# Substitutions in a nanobody against a Moraxella DUF1877 protein

The starting design is a 126-residue nanobody that sits against a DUF1877 domain-containing protein from Moraxella, using all three of its binding loops (CDRs).

Target sequence: MGMYASYYAIDDSQAKEYKALLSNNDDDSVEEFFENLEELDDNIDDEDFANLDKLWDGLHFLLTGFASYDDEDEVKTPEQIALYQGFFGTDALSDEGVYLLDADNVANVVNALNKVDIDKLIKQADFTKFEEADIYPSIWDDEDECDEIGEELAEYFEKFKRFYQNVLKNNRSVLIVIC

Starting nanobody: EVQLQASGGGLVQAGGSLRLSCAASGRTFRVFQMAWFRQAPGKEREFVTAILLYNGHASYTDSVKGRFTISRDNAKNTVYLEMNSLKPEDTAVYYCATPRGFSPGFRKKPEEYHYWGQGTQVTVSS

The two are predicted to dock like this:
Amino acid sequence: MGMYASYYAIDDSQAKEYKALLSNNDDDSVEEFFENLEELDDNIDDEDFANLDKLWDGLHFLLTGFASYDDEDEVKTPEQIALYQGFFGTDALSDEGVYLLDADNVANVVNALNKVDIDKLIKQADFTKFEEADIYPSIWDDEDECDEIGEELAEYFEKFKRFYQNVLKNNRSVLIVIC
Amino acid sequence: EVQLQASGGGLVQAGGSLRLSCAASGRTFRVFQMAWFRQAPGKEREFVTAILLYNGHASYTDSVKGRFTISRDNAKNTVYLEMNSLKPEDTAVYYCATPRGFSPGFRKKPEEYHYWGQGTQVTVSS
């Protein structure tokens, strides 16, 4: 079972349209949304799109130190909250893994991303902690792959950061689809 | 559209063990979370445990922590509940359930679950 995370820069009118469409929380609305998403996929410029592949959960854990399923036992810093919101948004638009981050919250995400020294985090990373925390997709216990996994995480981080910098520059929202 | 089949219930002495199973069919690929709820006579349905199928991580209600273990077999679209050190207060009809769609966090309210199995009776005698 592969789960992929996709990030789309959208304007305010698109965000309002998707919120309205998915507010009914029914099968027809969800089907219509994914038909609209297909058209968005076909037409979106590379700079307005980022795909974290299967590494969304690992990159989130690397940057924040807490698992995406965390049940609120620990107090989070403002930077940890902003980073989480960059991966999973501030609004769930449907039960089908569709989320939104409003334009007003993008600056906090970019500020948090800009503070990250990705090379240092990867150098210091202990992937046994990823495995202990059940981080998807359970690739973290292979010692022979550690260097390649670290390089992929750094590459995806740079794509993710550049995507968000562009979103902020253009004052847009982010549509998030994990499926 | 998703059909859930729960089984494995029965009568057991206090301190004993039971293993429940819940098999999902109908949809071929999109069950992301499975939960067990239970309902004792005269009480509301309550959350017992859930497992996230994409990573295998589990959550438990406090009263069963350390005694119950949920696990998955993704190849069979089946989850299991191993119940040990059973107490008379565990007596209930146990229901498996799944919500529609993906969420990174656990859903623990019955209203958040869209598909339900028929239930299986667990009776623990003192």

All structures and binding effects described here come from computed models of the complex, not from measurements. Residues are numbered sequentially along each chain, without an antibody numbering scheme.

In CDR3, F102 lies against target M3, W56, G97 and I178, while R100 and R107 form salt bridges with target D27 and D95, respectively. CDR2 meets target Y69, D134 and Y136, and F32 of CDR1 rests on target M3. Each candidate is compared with its parent sequence, the best design up to that point.

## P99R and S103A

In CDR3, P99 has no consistent target contact and S103 only grazes target Y99. With arginine and alanine in their places, predicted binding is stronger, and both are carried forward. R99 forms a salt bridge with target D95, which also gains a hydrogen bond from binder H114, although some packing on target W56 and S68 is lost. Better engagement of D95 may contribute, but neither substitution is tested alone.

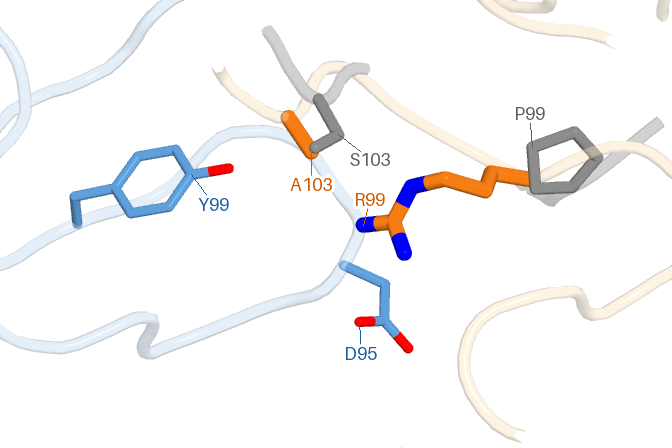
P99R and S103A beside target D95 and Y99, with old side chains gray, new ones orange and target residues blue. The close-ups each come from a single predicted structure, whose polar contacts are dashed; a bond that most other predictions lack is treated as absent in the text.

## R99P and A103P

Prolines replace R99, the partner of target D95, and A103, which brushes target Y99. This candidate comes out far behind in the prediction and cannot be placed reliably on the target. It differs from the starting design only at binder position 103, suggesting that proline's restricted backbone fits poorly there.

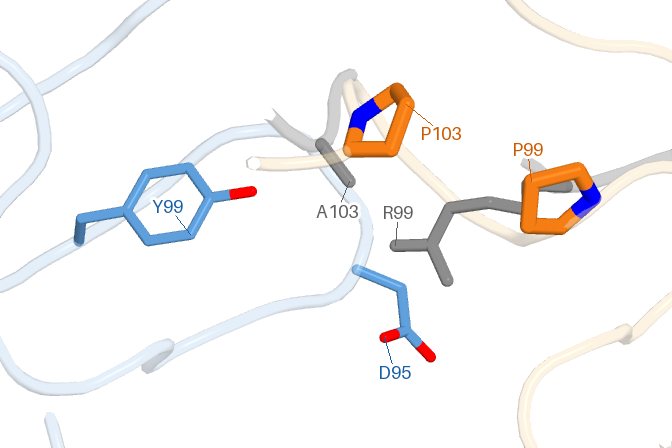
R99P and A103P overlaid on the parent's pose, near target D95 and Y99.

## Y54R and F106D

Y54 of CDR2 rests against target M3 and Y136, and F106 of CDR3 against target Y69. When both become charged residues, the modelled interaction gets much weaker, and no dependable pose emerges. Lost aromatic packing is a likely cause, and the aspartate may also be repelled by this acidic target.

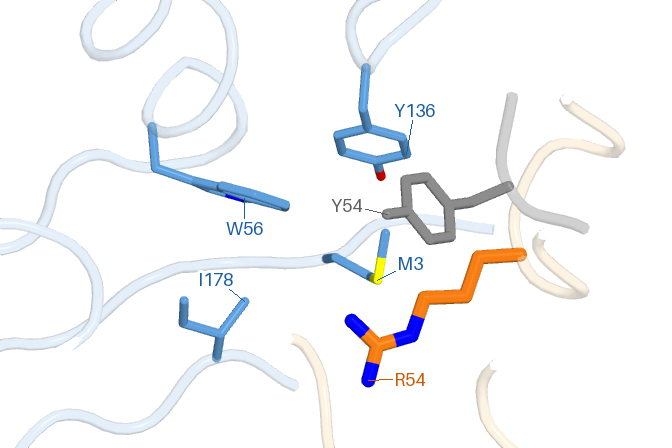
Y54R with target M3, W56, Y136 and I178.

## F102S and G105Y

These CDR3 substitutions remove the ring nestled among target M3, W56, F88 and I178, and add one where G105 skims target S68 and Y69. Predicted binding is far weaker, with the nanobody's position uncertain. Serine probably leaves the hydrophobic patch uncovered, though crowding by tyrosine could also contribute.

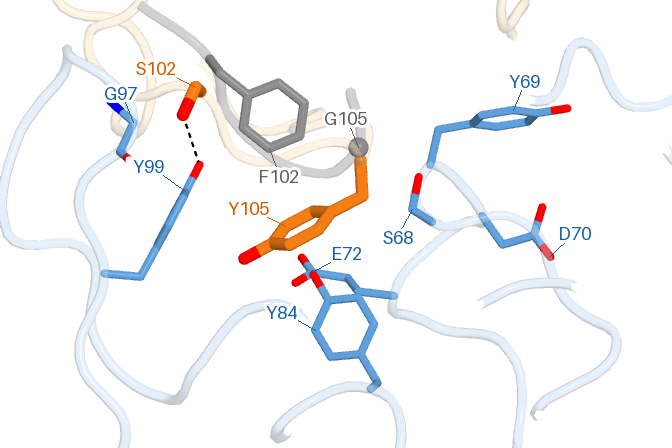
F102S and G105Y among target residues including S68, Y69, Y84 and Y99.

## Q33R

Q33, in CDR1, makes no lasting contact with the target. The arginine candidate comes out ahead in the prediction and becomes the parent sequence. R33 makes no lasting contact either, but the backbones of binder G105 and F106 now hydrogen-bond to those of target S68 and Y69, and binder H57 bonds to Y69. F106 stops packing against Y69, and binder K108 loses a salt bridge to target D71. The benefit seems indirect, perhaps through loop positioning or attraction to the target's negative charge.

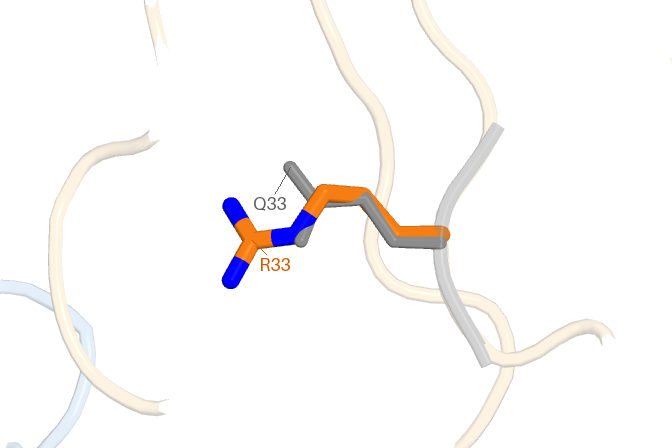
Q33R, with no target residue near enough to be drawn.

## R99Q and G105F

Within CDR3, R99 pairs with target D95, and G105 shares a backbone hydrogen bond with target S68. Glutamine and phenylalanine make the modelled interaction weaker. Q99 hardly reaches D95, while F105 keeps the backbone bond and lies against target D70, D71, E72 and Y84. However, binder F106 loses contacts with target D71 and E72, and binder K108 loses its salt bridge to E72. The ring may displace more than it adds, although its effect cannot be separated from that of R99Q.

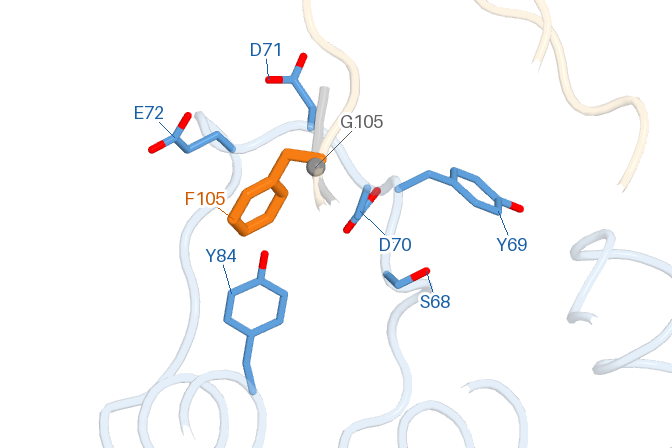
G105F with target S68, Y69, D70, D71, E72 and Y84.

## H57M and G101L

H57 of CDR2 hydrogen-bonds to target Y69 and D134, while G101 of CDR3 lightly touches target D95, E96 and G97. With methionine and leucine, the candidate falls far behind in the prediction and has no well-defined pose. Methionine cannot reproduce histidine's hydrogen bonds, and leucine may be too large for the glycine's space.

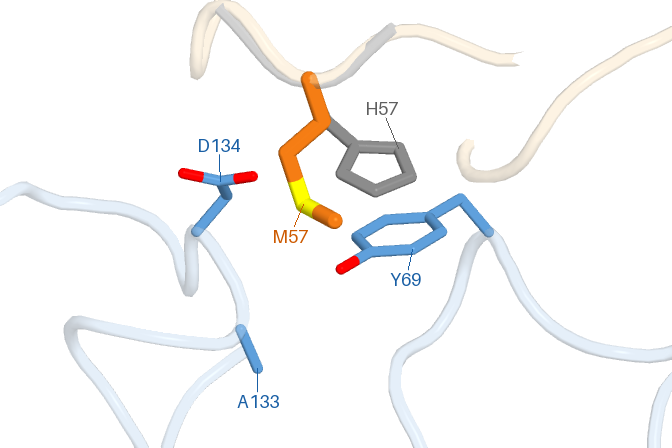
H57M superimposed on the parent's pose, with target Y69, A133 and D134.

## R99I and A103S

Isoleucine replaces the CDR3 arginine paired with target D95, and A103, at the edge of target Y99, returns to serine. The modelled interaction gets stronger, and both substitutions enter the parent sequence. I99 and S103 only graze those target residues. Elsewhere, binder H57 switches a hydrogen bond from target Y69 to D71, and binder S59 also engages D71, while binder F106 gives up a bond to D71 and packing on target E72.

The salt bridge from position 99 is evidently dispensable. Branched isoleucine may shape the loop in a way that seats CDR2 better, though serine could share the credit.

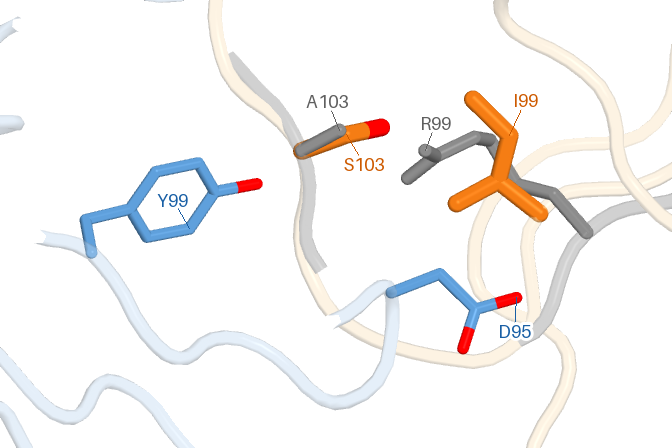
R99I and A103S near target D95 and Y99.

## N55Y and S59N

In CDR2, N55 hydrogen-bonds to the backbone of target D134, and S59 to target D71. Enlarging them to tyrosine and asparagine leaves predicted binding much weaker, without a trustworthy pose. These polar contacts plausibly depend on short side chains of a particular reach.

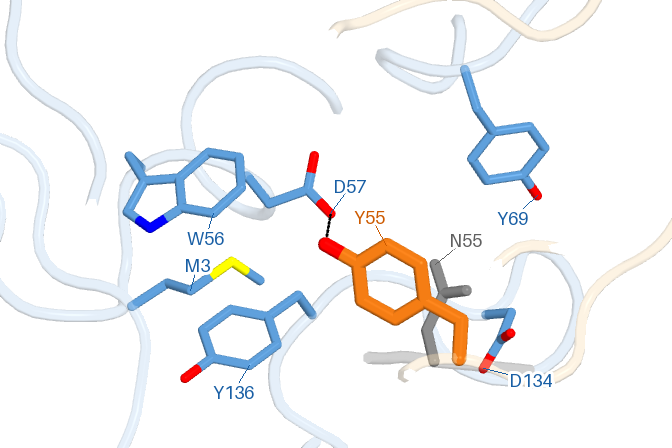
N55Y among target residues including W56, Y69, D134 and Y136.

## Y54V and P104G

Valine replaces the CDR2 ring lying on target M3 and Y136, and glycine replaces the CDR3 proline now fitted against target Y84, F88 and Y99. The prediction puts this candidate far behind and leaves its placement unresolved. Both substitutions remove packing surface, and glycine may also loosen the loop.

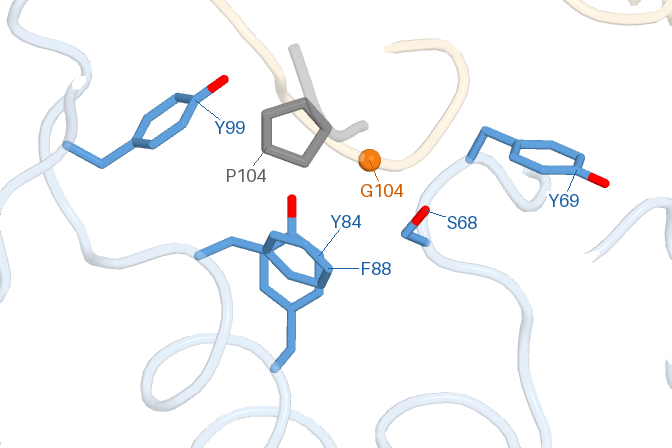
P104G with target S68, Y69, Y84, F88 and Y99.

## G101S

G101 of CDR3 now makes a backbone-to-backbone hydrogen bond with target D95. Serine here makes predicted binding far weaker. It bonds to the D95 backbone and presses against target D95 and E96, but binder R100 loses its salt bridge to target D27, and binder S59 its packing on target D71. Even a small side chain appears to shift the fit, at a cost that its own contacts do not repay.

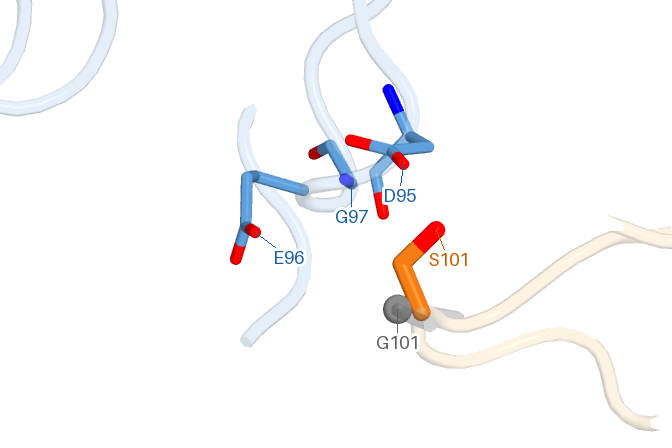
G101S beside target D95, E96 and G97.

## Y54F and H57R

In CDR2, Y54 covers target M3 and Y136, while H57 leans on target Y69 and hydrogen-bonds to D71 and D134. With phenylalanine and arginine, the modelled interaction gets far weaker and no convincing pose remains. Arginine's charge suits the acidic surroundings, but its length may not, and the missing tyrosine hydroxyl could matter too.

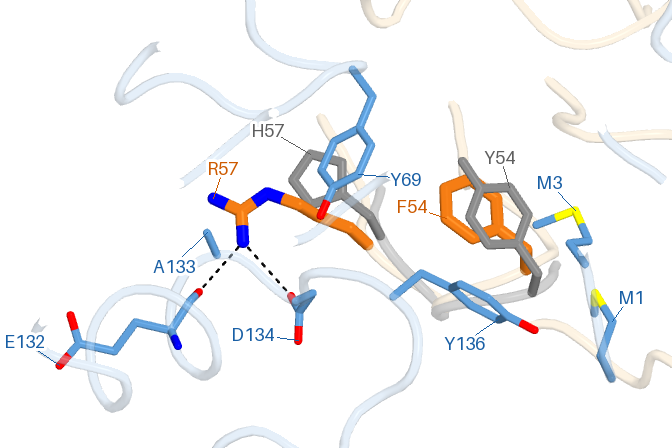
H57R and Y54F with target residues including M3, Y69, D134 and Y136.

## G105R and H114F

In CDR3, the G105 backbone bonds to target S68 and Y84, and H114 rests on target D95. The candidate carrying arginine and phenylalanine comes out far behind in the prediction. R105 hydrogen-bonds to Y84 and the backbone of target D70, whereas F114 scarcely meets D95. Binder F102 gains contacts and H57 returns to target Y69, but both H57 and S59 release target D71. Accommodating arginine may pull CDR2 out of position, and reduced packing on D95 may add to the loss.

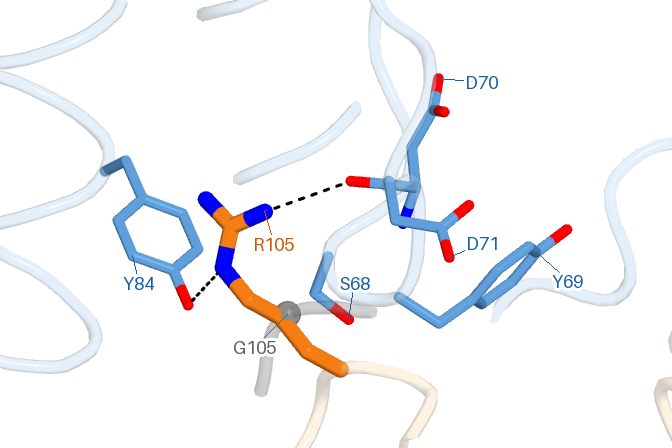
G105R with target S68, Y69, D70, D71 and Y84.

## L52V and Y54L

These substitutions shorten two CDR2 side chains, L52 against target Y69 and Y54 against target M3 and Y136. Predicted binding is much weaker. V52 has no persistent contact, L54 keeps only Y136, and binder H57 loses its bond to target D71. The replacements are hydrophobic but apparently too small to span this surface.

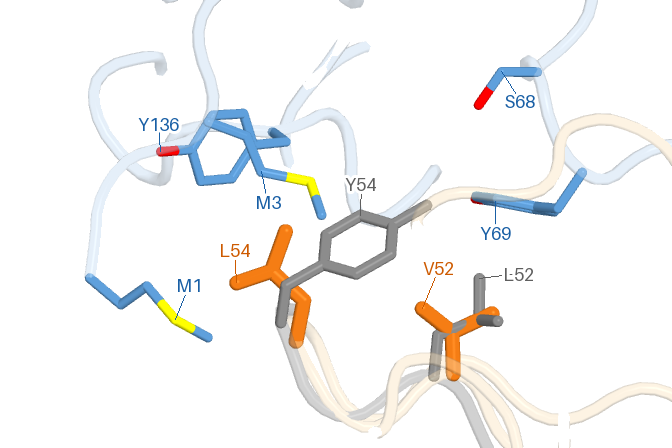
Y54L and L52V near target M1, M3, S68, Y69 and Y136.

## G101K

Lysine replaces the CDR3 glycine whose backbone pairs with target D95. The modelled interaction gets much weaker, and the nanobody has no reliable placement. Together with the serine result, this suggests that limited room or backbone geometry matters more here than attraction to nearby acids.

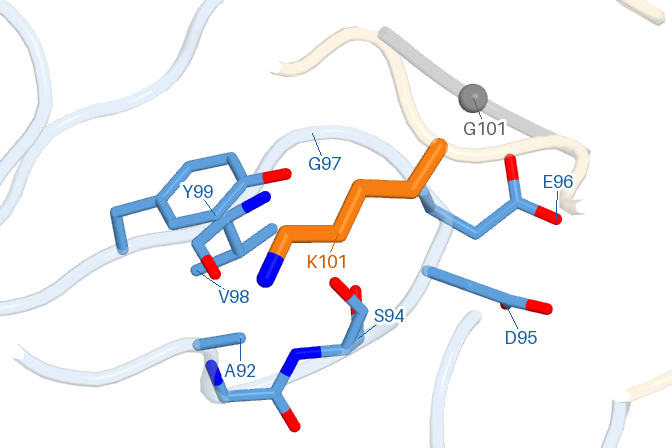
G101K overlaid on the parent's pose, alongside target residues A92 through Y99.

## R100H and S103M

In CDR3, R100 forms salt bridges with target D27 and E96, while S103 just reaches target Y99. Histidine and methionine put the candidate far behind in the prediction. H100 retains only a hydrogen bond to E96, and M103 adds no appreciable contact. Binder R30 picks up target E96 and C179, but binder G105 loses its bond to target Y84. Losing arginine's reach and charge is a plausible explanation, although methionine may also disturb the loop.

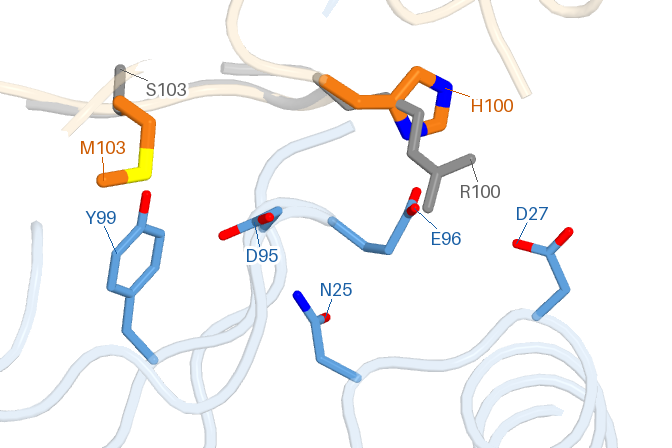
R100H and S103M with target N25, D27, D95, E96 and Y99.

## Y54S and S59H

In CDR2, serine replaces the ring on target M3 and Y136, and histidine replaces the serine bonded to target D71. Predicted binding is far weaker, and the arrangement of the complex is uncertain. The pair probably opens a gap at one site while crowding the other.

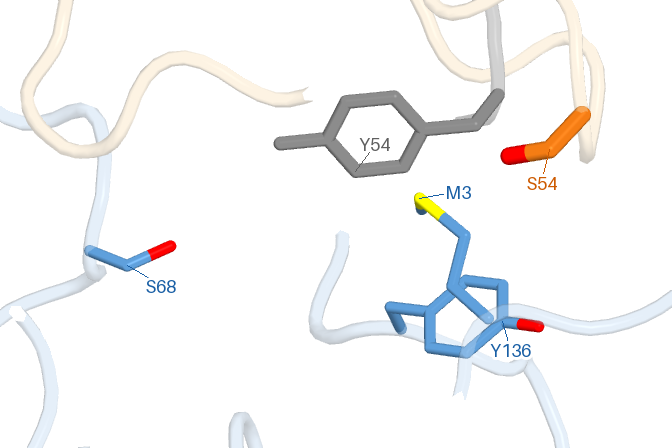
Y54S beside target M3, S68 and Y136.

## The final design: Q33R and P99I

The best design is the parent sequence established by R99I and A103S. Because position 103 has returned to serine, it differs from the start only by Q33R and P99I.

Final nanobody: EVQLQASGGGLVQAGGSLRLSCAASGRTFRVFRMAWFRQAPGKEREFVTAILLYNGHASYTDSVKGRFTISRDNAKNTVYLEMNSLKPEDTAVYYCATIRGFSPGFRKKPEEYHYWGQGTQVTVSS

Its predicted binding is far stronger than that of the starting design, and its interface is modelled with confidence. Neither new side chain makes substantial target contact, so they probably act through the surrounding loops.

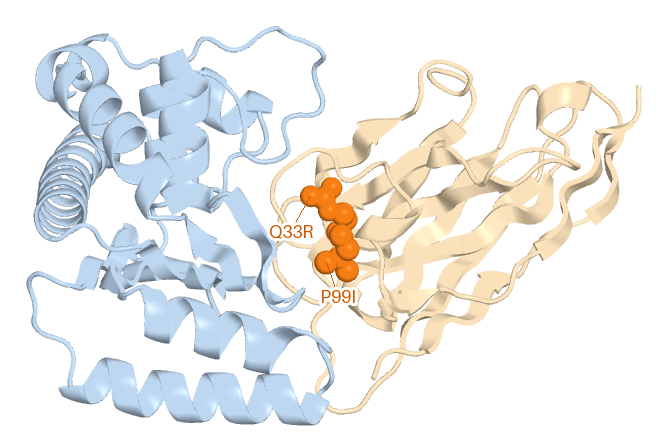
The final complex, with the target pale blue, the nanobody pale orange and the Q33R and P99I side chains as orange spheres.

## What this target wants from a binder

The predictions favor hydrophobic packing bordered by well-placed polar groups. In CDR3, F102 covers target M3, W56, F88 and I178, and P104 fits against target Y84, F88 and Y99. The long, positive R100 reaches target D27 and E96. Glycines at binder positions 101 and 105 appear to let the loop pair its backbone with target D95 and S68.

In CDR2, the models prefer leucine at 52 for target Y69 and tyrosine at 54 for target M3 and Y136, with the compact polar residues N55, H57 and S59 serving target D134 and D71. Behind the contact surface, they favor arginine at binder position 33 and isoleucine at 99, alongside serine at 103.

The predictions argue against adding a side chain at binder position 101, bulk at 105 or proline at 103. They also disfavor shrinking the packing residues or enlarging the polar ones in CDR2, though most of this evidence comes from paired substitutions. Despite the target's acidity, added positive charge does not dependably strengthen predicted binding, and a new contact has to be weighed against those it displaces.